A binder for the DUF2969 domain-containing protein from Enterococcus faced a surface of mixed chemistry. Its strands placed acidic, basic and amide side chains beside hydrophobic ones, so that covering the nonpolar patches also meant finding partners for their polar neighbours. All structures and binding effects described here were predicted by computation, and none was measured.

The target sequence was: MSKKNKDIEVRIEEEQQKVDGQQVIITKLLIGKKEIGRIVPKDSKKFTLEMNSENTGTVKSVEEGIETIIRQWNLAE

The starting antibody Fv was: VH: EVQLVESGGGLIQPGGSLRLSCVVSGFTVSNNLMSWIRQAPGKGLEWVSVITYVGSTYYADSVKGRFTISRDSSQNTLYLQMNSLRAEDTAVYYCARLYPDDNAWGQGTLVTVSS VL: DIQMTQSPSPLSASVGDRVTITCQASQDISDNLNWYQQKPGKAPKLLIHDASTLQAGVPSRFSGSGSGTDFTFTISSLQPEDIATYYCQQNKKLPWTFGGGTKVEIK

The two are predicted to dock like this:
Amino acid sequence: MSKKNKDIEVRIEEEQQKVDGQQVIITKLLIGKKEIGRIVPKDSKKFTLEMNSENTGTVKSVEEGIETIIRQWNLAE
Amino acid sequence: EVQLVESGGGLIQPGGSLRLSCVVSGFTVSNNLMSWIRQAPGKGLEWVSVITYVGSTYYADSVKGRFTISRDSSQNTLYLQMNSLRAEDTAVYYCARLYPDDNAWGQGTLVTVSS
Amino acid sequence: DIQMTQSPSPLSASVGDRVTITCQASQDISDNLNWYQQKPGKAPKLLIHDASTLQAGVPSRFSGSGSGTDFTFTISSLQPEDIATYYCQQNKKLPWTFGGGTKVEIK
């Protein structure tokens, strides 16, 4: 899946990973080969956002997380 | 309170189709890894399918190409469309969230495929 | 797919006995191994995750150990309410496959 912002394509990759002793699926956002952020399940209701290996907030859905990461990436560029 | 309620099972002839539903309350179906697991009478548990947060789907080889997992977020419902049914698909079908901190299963719905 | 092989099946034991069930994975799954209990007519119940971590509310007579390919589930002193079928399940890699199950009976 790819997302466009100013003709930049964001791709979605999913990876199974263990987080806090739980096997979960991480949603990664990439531009080219660079990962710009990831969305990590926290519990049944929340997801943690990570950018540059730092927690940058929580969201209630993967869709909200994708939008938030893209917005924050655009502002930093 | 978390509840998962399966329905749509029944008796069907080989080659037929059924659509199973799992109505979920207490959590949002699209925010969770949702799975179908089945158990043939007197047999063990067999994982059937999973749908991820972004809607990616995965299937056991035994059902690939015949079964389709899907969901409807507005109705908070998980589905399993089963086509080209075979006798070996006879089983109780469970919907489940298999996350260890919040493991939850429905009661199951019986599908019998017999002439 | 990762195959899970359980033994023994079935298993008969007396109340108070130590019961041991083993599970072998066809490839290294580290500690990504869960144990479920299923009583007749009921959905499975998760007892142990990550090979050895008990779920909240699970009696301490239940335990698990192992890593890699060989795993053990133990009931230290079998109680009448522990009559059930026990399944291991790997969650290292999709599909998250189950073992064949071990039916535990009172003799």

Residues are numbered sequentially along each chain; H: and L: mark the binder's heavy and light chains, and unprefixed residues belong to the target. Each trial was compared with the baseline, the best design up to that point.

The first trial, L:D31E, lengthened a CDR-L1 carboxylate that formed a salt bridge with K18. The variant was predicted to leave the binder about as able to bind. The glutamate only grazed K18, suggesting that this bridge was dispensable, perhaps because L:D50 also paired with the lysine.

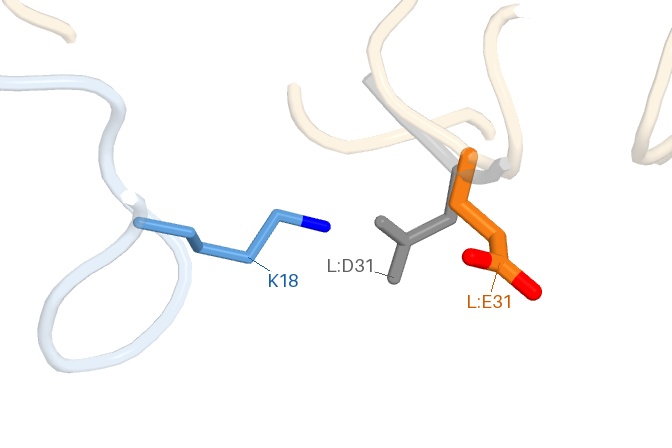
L:D31E is shown with K18; in close-ups the old side chain is gray, the new one orange and target residues blue. Dashes in these pictures mark polar contacts in a single prediction; the discussion ignores those that don't recur across predictions.

H:N32S shortened a CDR-H1 residue that lay against S44 and hydrogen-bonded to its backbone. The variant was classed as affinity-preserving in the prediction. Serine made no lasting contact, but new packing of H:V54 on I12 and H:Y99 on P41 may have offset the losses.

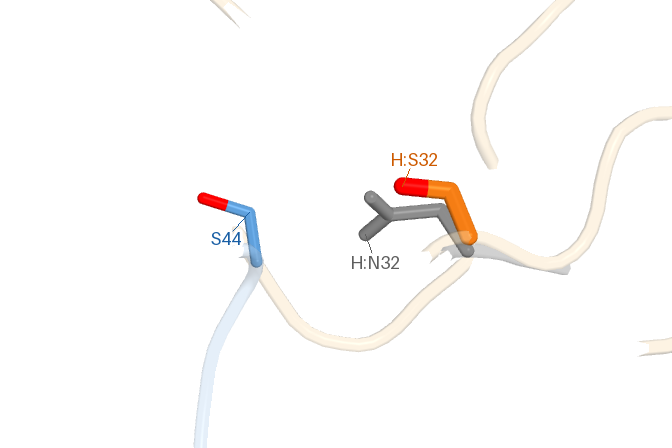
H:N32S is shown with S44.

L:W96E put a carboxylate in place of the CDR-L3 indole that packed against and hydrogen-bonded to Q16. This form was expected to grip the target less tightly. No reliable pose emerged, but glutamate presumably could not replace the ring's broad surface or its hydrogen-bond donor.

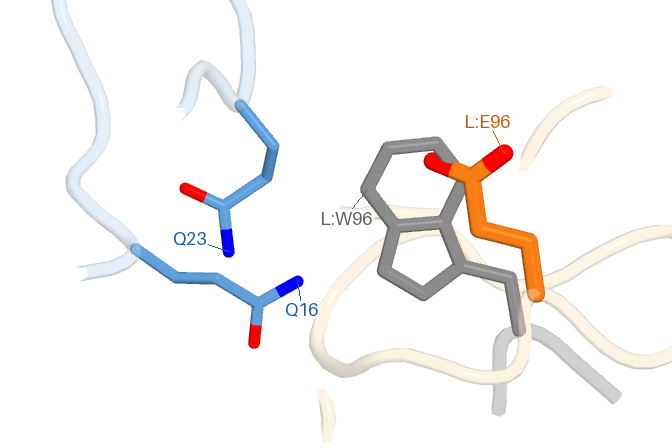
L:W96E is shown with Q16 and Q23.

H:V54R introduced a long cation into CDR-H2, where valine rested against E14. Binding was expected to fall far below the baseline. The complex could not be modelled with confidence; arginine may have been too bulky here, whatever its attraction to E14.

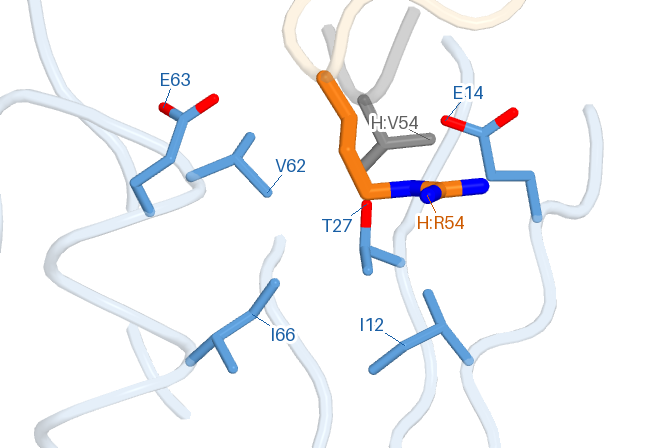
H:V54R is shown with I12, E14, T27, V62, E63 and I66.

H:L33I+L:N91S altered a CDR-H1 leucine touching I25 and a CDR-L3 asparagine that contacted Q23 and bonded to Q16 through its backbone. The model estimated that the pair diminished binding. With no dependable pose, neither the changed branching nor the shorter side chain could be singled out.

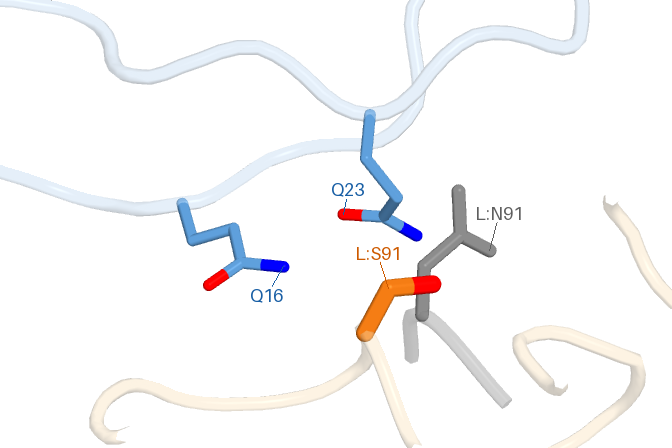
L:N91S is shown with Q16 and Q23.

H:S56Y+H:R97H replaced a CDR-H2 serine hydrogen-bonded to E14 and a CDR-H3 arginine that brushed S44. As a result, predicted affinity decreased. The pose was uncertain, and although a ring might have crowded E14, either edit could have been responsible.

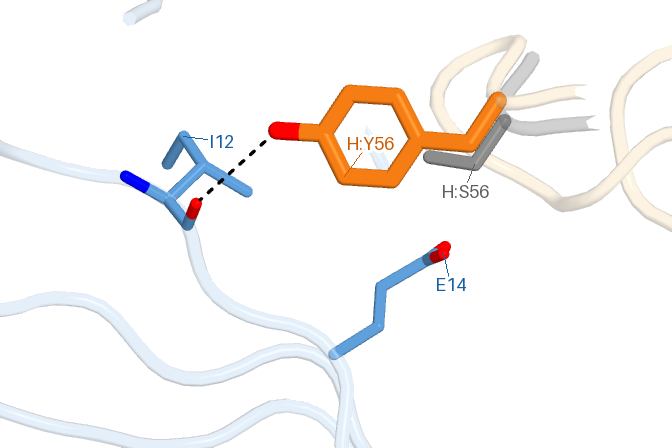
H:S56Y is shown with I12 and E14.

L:D31S+L:N91H changed the aspartate paired with K18 and the asparagine contacting Q16 and Q23. The variant was predicted to bind about as well as the baseline. Serine hydrogen-bonded to K18, while histidine kept the packing on Q23 but lost the backbone bond to Q16. Opposing effects may have cancelled.

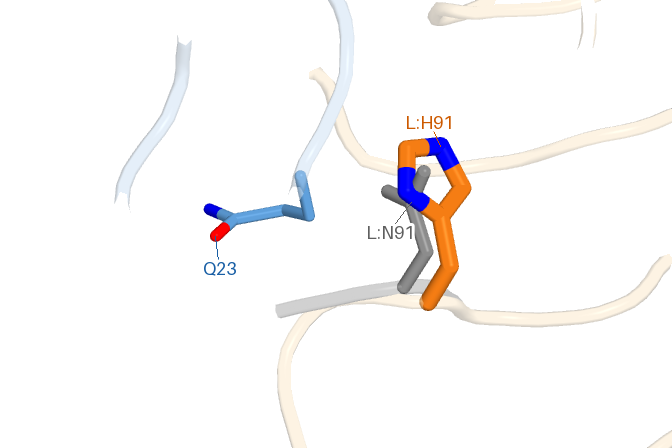
L:N91H is shown with Q23.

H:Y99A removed a CDR-H3 ring that scarcely reached Q22. The prediction marked this variant as affinity-preserving. Alanine touched S44, and the adjacent H:P100 gained contacts with Q22, V24 and D43, so the loop apparently adjusted to losing a ring that had contributed little.

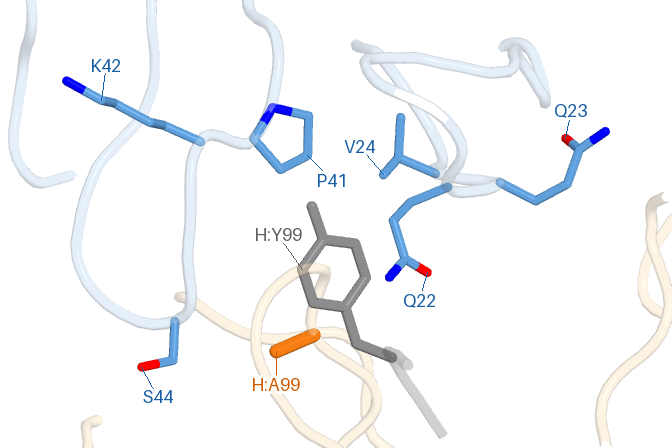
H:Y99A is shown with Q22, Q23, V24, P41, K42 and S44.

H:Y99W+L:N32D enlarged that same ring and put a charge on a CDR-L1 residue hydrogen-bonded to K18 and Q23. This form was predicted to grip more tightly and became the baseline. Tryptophan spread across V24, P41, K42 and D43, while aspartate formed a salt bridge with K18 and retained Q23. Both added surface and charge pairing were plausible causes, and the trial did not separate them.

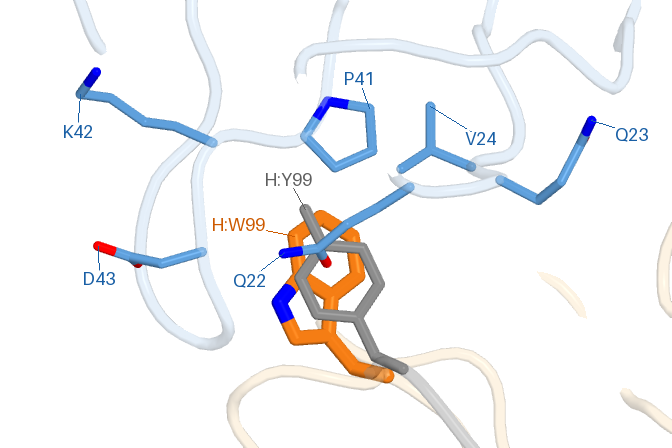
H:Y99W is shown with Q22, Q23, V24, P41, K42 and D43.

H:N31I replaced a CDR-H1 amide that packed on F47 and S61 and hydrogen-bonded to the backbone of K60. Binding was expected to decrease relative to the new baseline. Isoleucine kept that packing and reached K45, but the extra nonpolar contact probably did not repay the lost hydrogen bond.

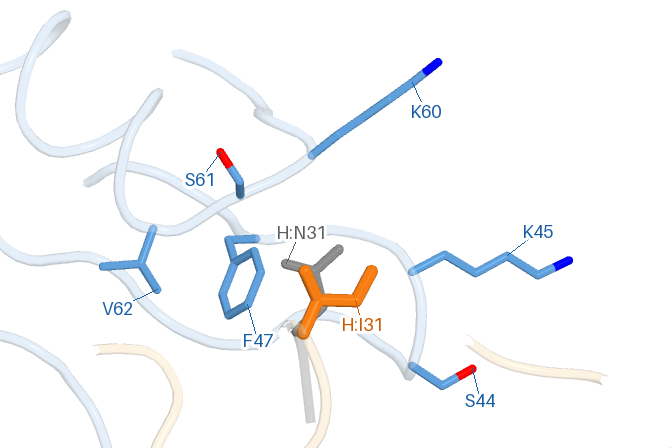
H:N31I is shown with S44, K45, F47, K60, S61 and V62.

H:Y53L+H:V54M changed adjacent CDR-H2 residues, a tyrosine set against I25, P41, F47 and V62 and a valine touching I12 and E14. The model estimated that binding was greatly diminished. It offered no trustworthy pose, but since both replacements were hydrophobic, shape probably mattered at one or both positions.

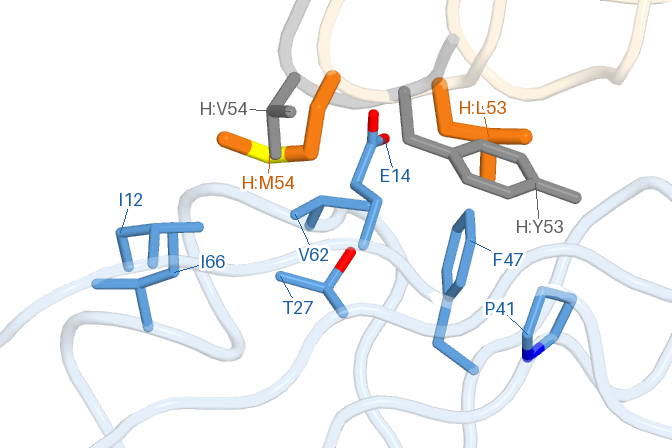
H:Y53L+H:V54M is shown with I12, E14, T27, P41, F47, V62 and I66.

H:N31L+H:D101N replaced the amide bonded to the K60 backbone and neutralised a CDR-H3 aspartate bonded to Q22. Computed affinity fell as a result. H:N101 engaged Q22 more extensively, whereas leucine, like isoleucine, reached K45 and lost the bond to K60. That shared loss was a likely cause, though the second edit may have contributed.

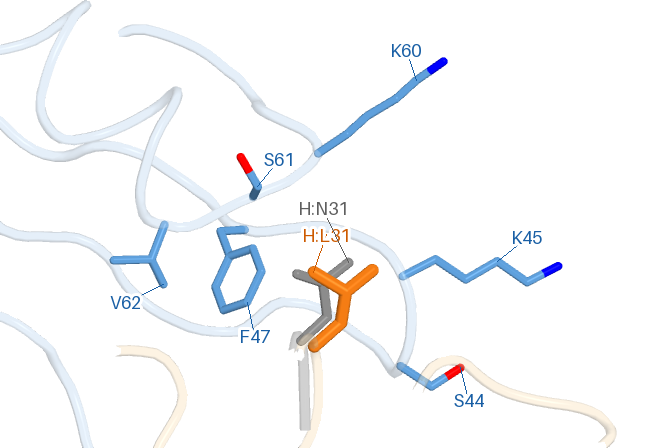
H:N31L is shown with S44, K45, F47, K60, S61 and V62.

L:D31S, now tried alone, removed one of the carboxylates bridging to K18. It was predicted to leave the binder better able to bind, and was carried forward. Serine again hydrogen-bonded to K18. With L:D32 and L:D50 both pairing with the lysine, a neutral partner may have relieved crowding of negative charge. The earlier, level result with this serine had come without L:D32 and alongside L:N91H.

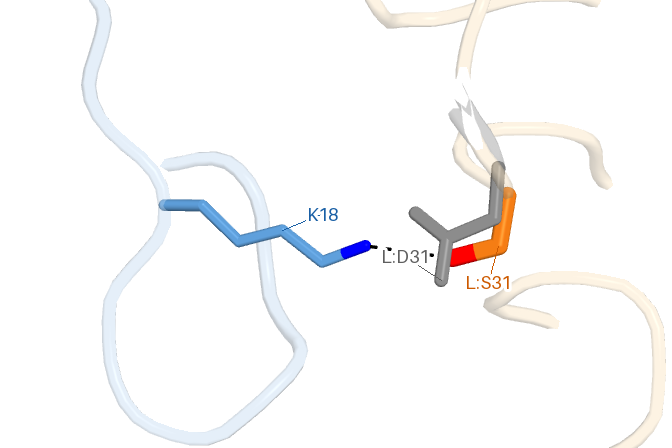
L:D31S is shown with K18.

L:L94N made polar a CDR-L3 residue that only skimmed Q16. The variant was classed as affinity-lowering in the prediction. Asparagine was equally peripheral, but L:W96 lost its packing against I25, suggesting that the leucine had helped to position the indole.

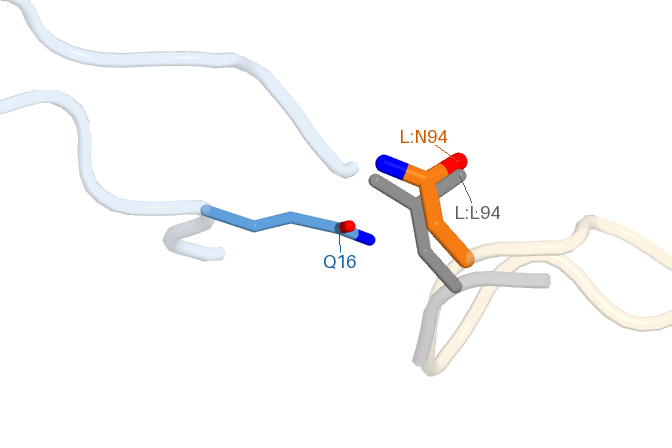
L:L94N is shown with Q16.

H:N31G+L:D32R removed the side chain contacting F47, K60 and S61 and reversed the charge of the aspartate engaging K18 and Q23. This form was expected to grip far less tightly. No convincing pose was found; repulsion from K18 and loss of the bond to K60 could each have contributed.

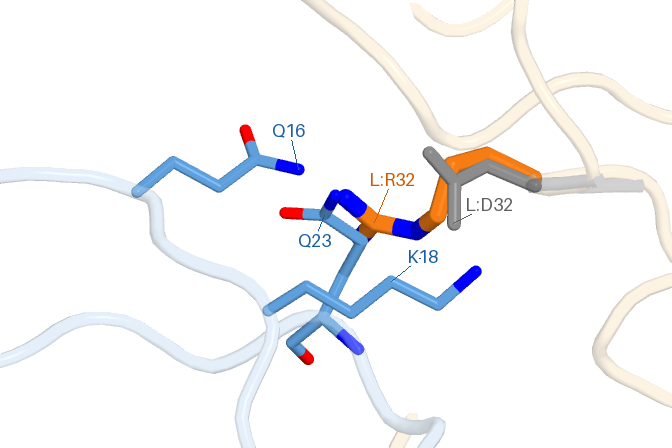
L:D32R, laid onto the earlier design's pose, is shown with Q16, K18 and Q23.

H:V54A trimmed the valine lying against I12 and E14. Binding was expected to drop below the baseline. Alanine lost I12 and hardly reached E14. Taken with the arginine result, this suggested a space suited to a compact, branched side chain.

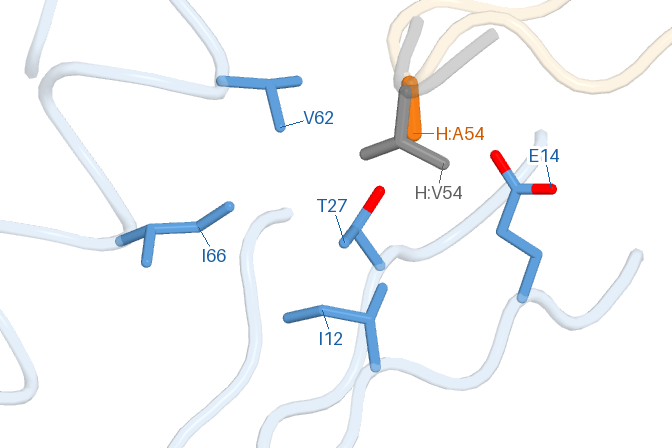
H:V54A is shown with I12, E14, T27, V62 and I66.

H:T52Y placed a ring in CDR-H2 where threonine touched and hydrogen-bonded to E14. The model estimated a large boost in binding, and the edit was kept. Tyrosine gave up that bond but packed on both E14 and I25, while the backbones of H:Y53, H:V54 and H:S56 gained hydrogen bonds to E14. The ring probably seated the loop around the carboxylate, outweighing the hydrogen bonds that H:N32 and H:D102 lost to S44.

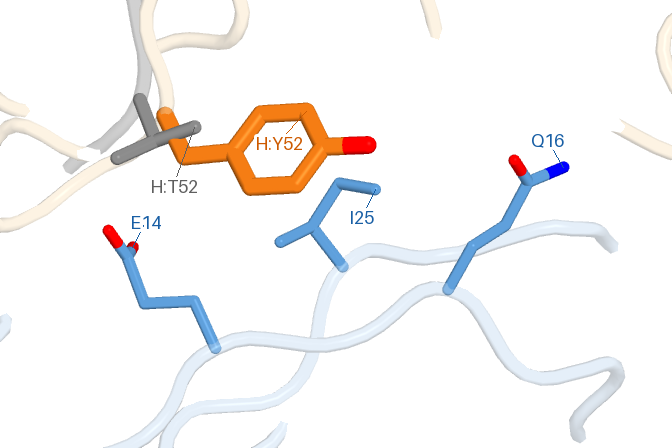
H:T52Y is shown with E14, Q16 and I25.

The best design overall was therefore H:T52Y+H:Y99W+L:D31S+L:N32D, which had a confidently modelled interface and was predicted to bind far better than the start.

Its sequence was: VH: EVQLVESGGGLIQPGGSLRLSCVVSGFTVSNNLMSWIRQAPGKGLEWVSVIYYVGSTYYADSVKGRFTISRDSSQNTLYLQMNSLRAEDTAVYYCARLWPDDNAWGQGTLVTVSS VL: DIQMTQSPSPLSASVGDRVTITCQASQDISSDLNWYQQKPGKAPKLLIHDASTLQAGVPSRFSGSGSGTDFTFTISSLQPEDIATYYCQQNKKLPWTFGGGTKVEIK

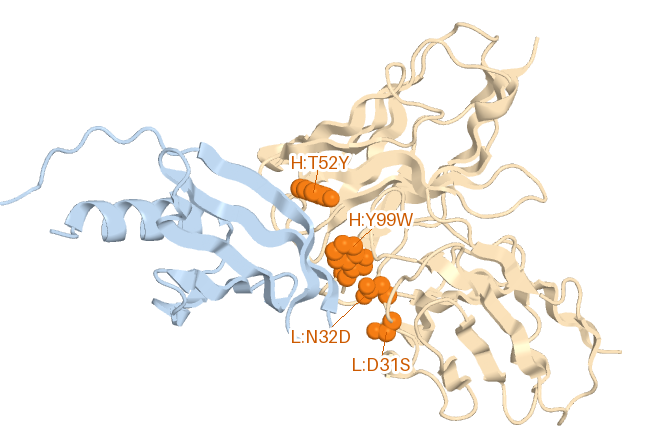
The final complex is shown with the target pale blue, the binder pale orange and side chains differing from the start as orange spheres.

Taken together, the predictions favoured aromatic cover for the hydrophobic patches and well-placed polar partners around them. H:Y52 and H:Y53 covered I25, the latter extending to P41, F47 and V62, while a compact H:V54 met I12 and the CDR-H2 backbone and H:S56 bonded to E14. H:W99, never tested alone, finally lay across Q16, Q23, V24 and I25. The K60 backbone was best served by the amide of H:N31, Q16 by the indole of L:W96 with a nonpolar L:L94 nearby, and K18 by the carboxylates of L:D32 and L:D50 beside a neutral L:S31.

The predictions disfavoured arginine or alanine at H:54, aliphatic residues at H:31, glutamate at L:96, asparagine at L:94 and a third carboxylate at K18. On the weaker evidence of paired edits, they also argued against losing the H:Y53 ring, adding bulk at H:56 or placing a positive charge at L:32.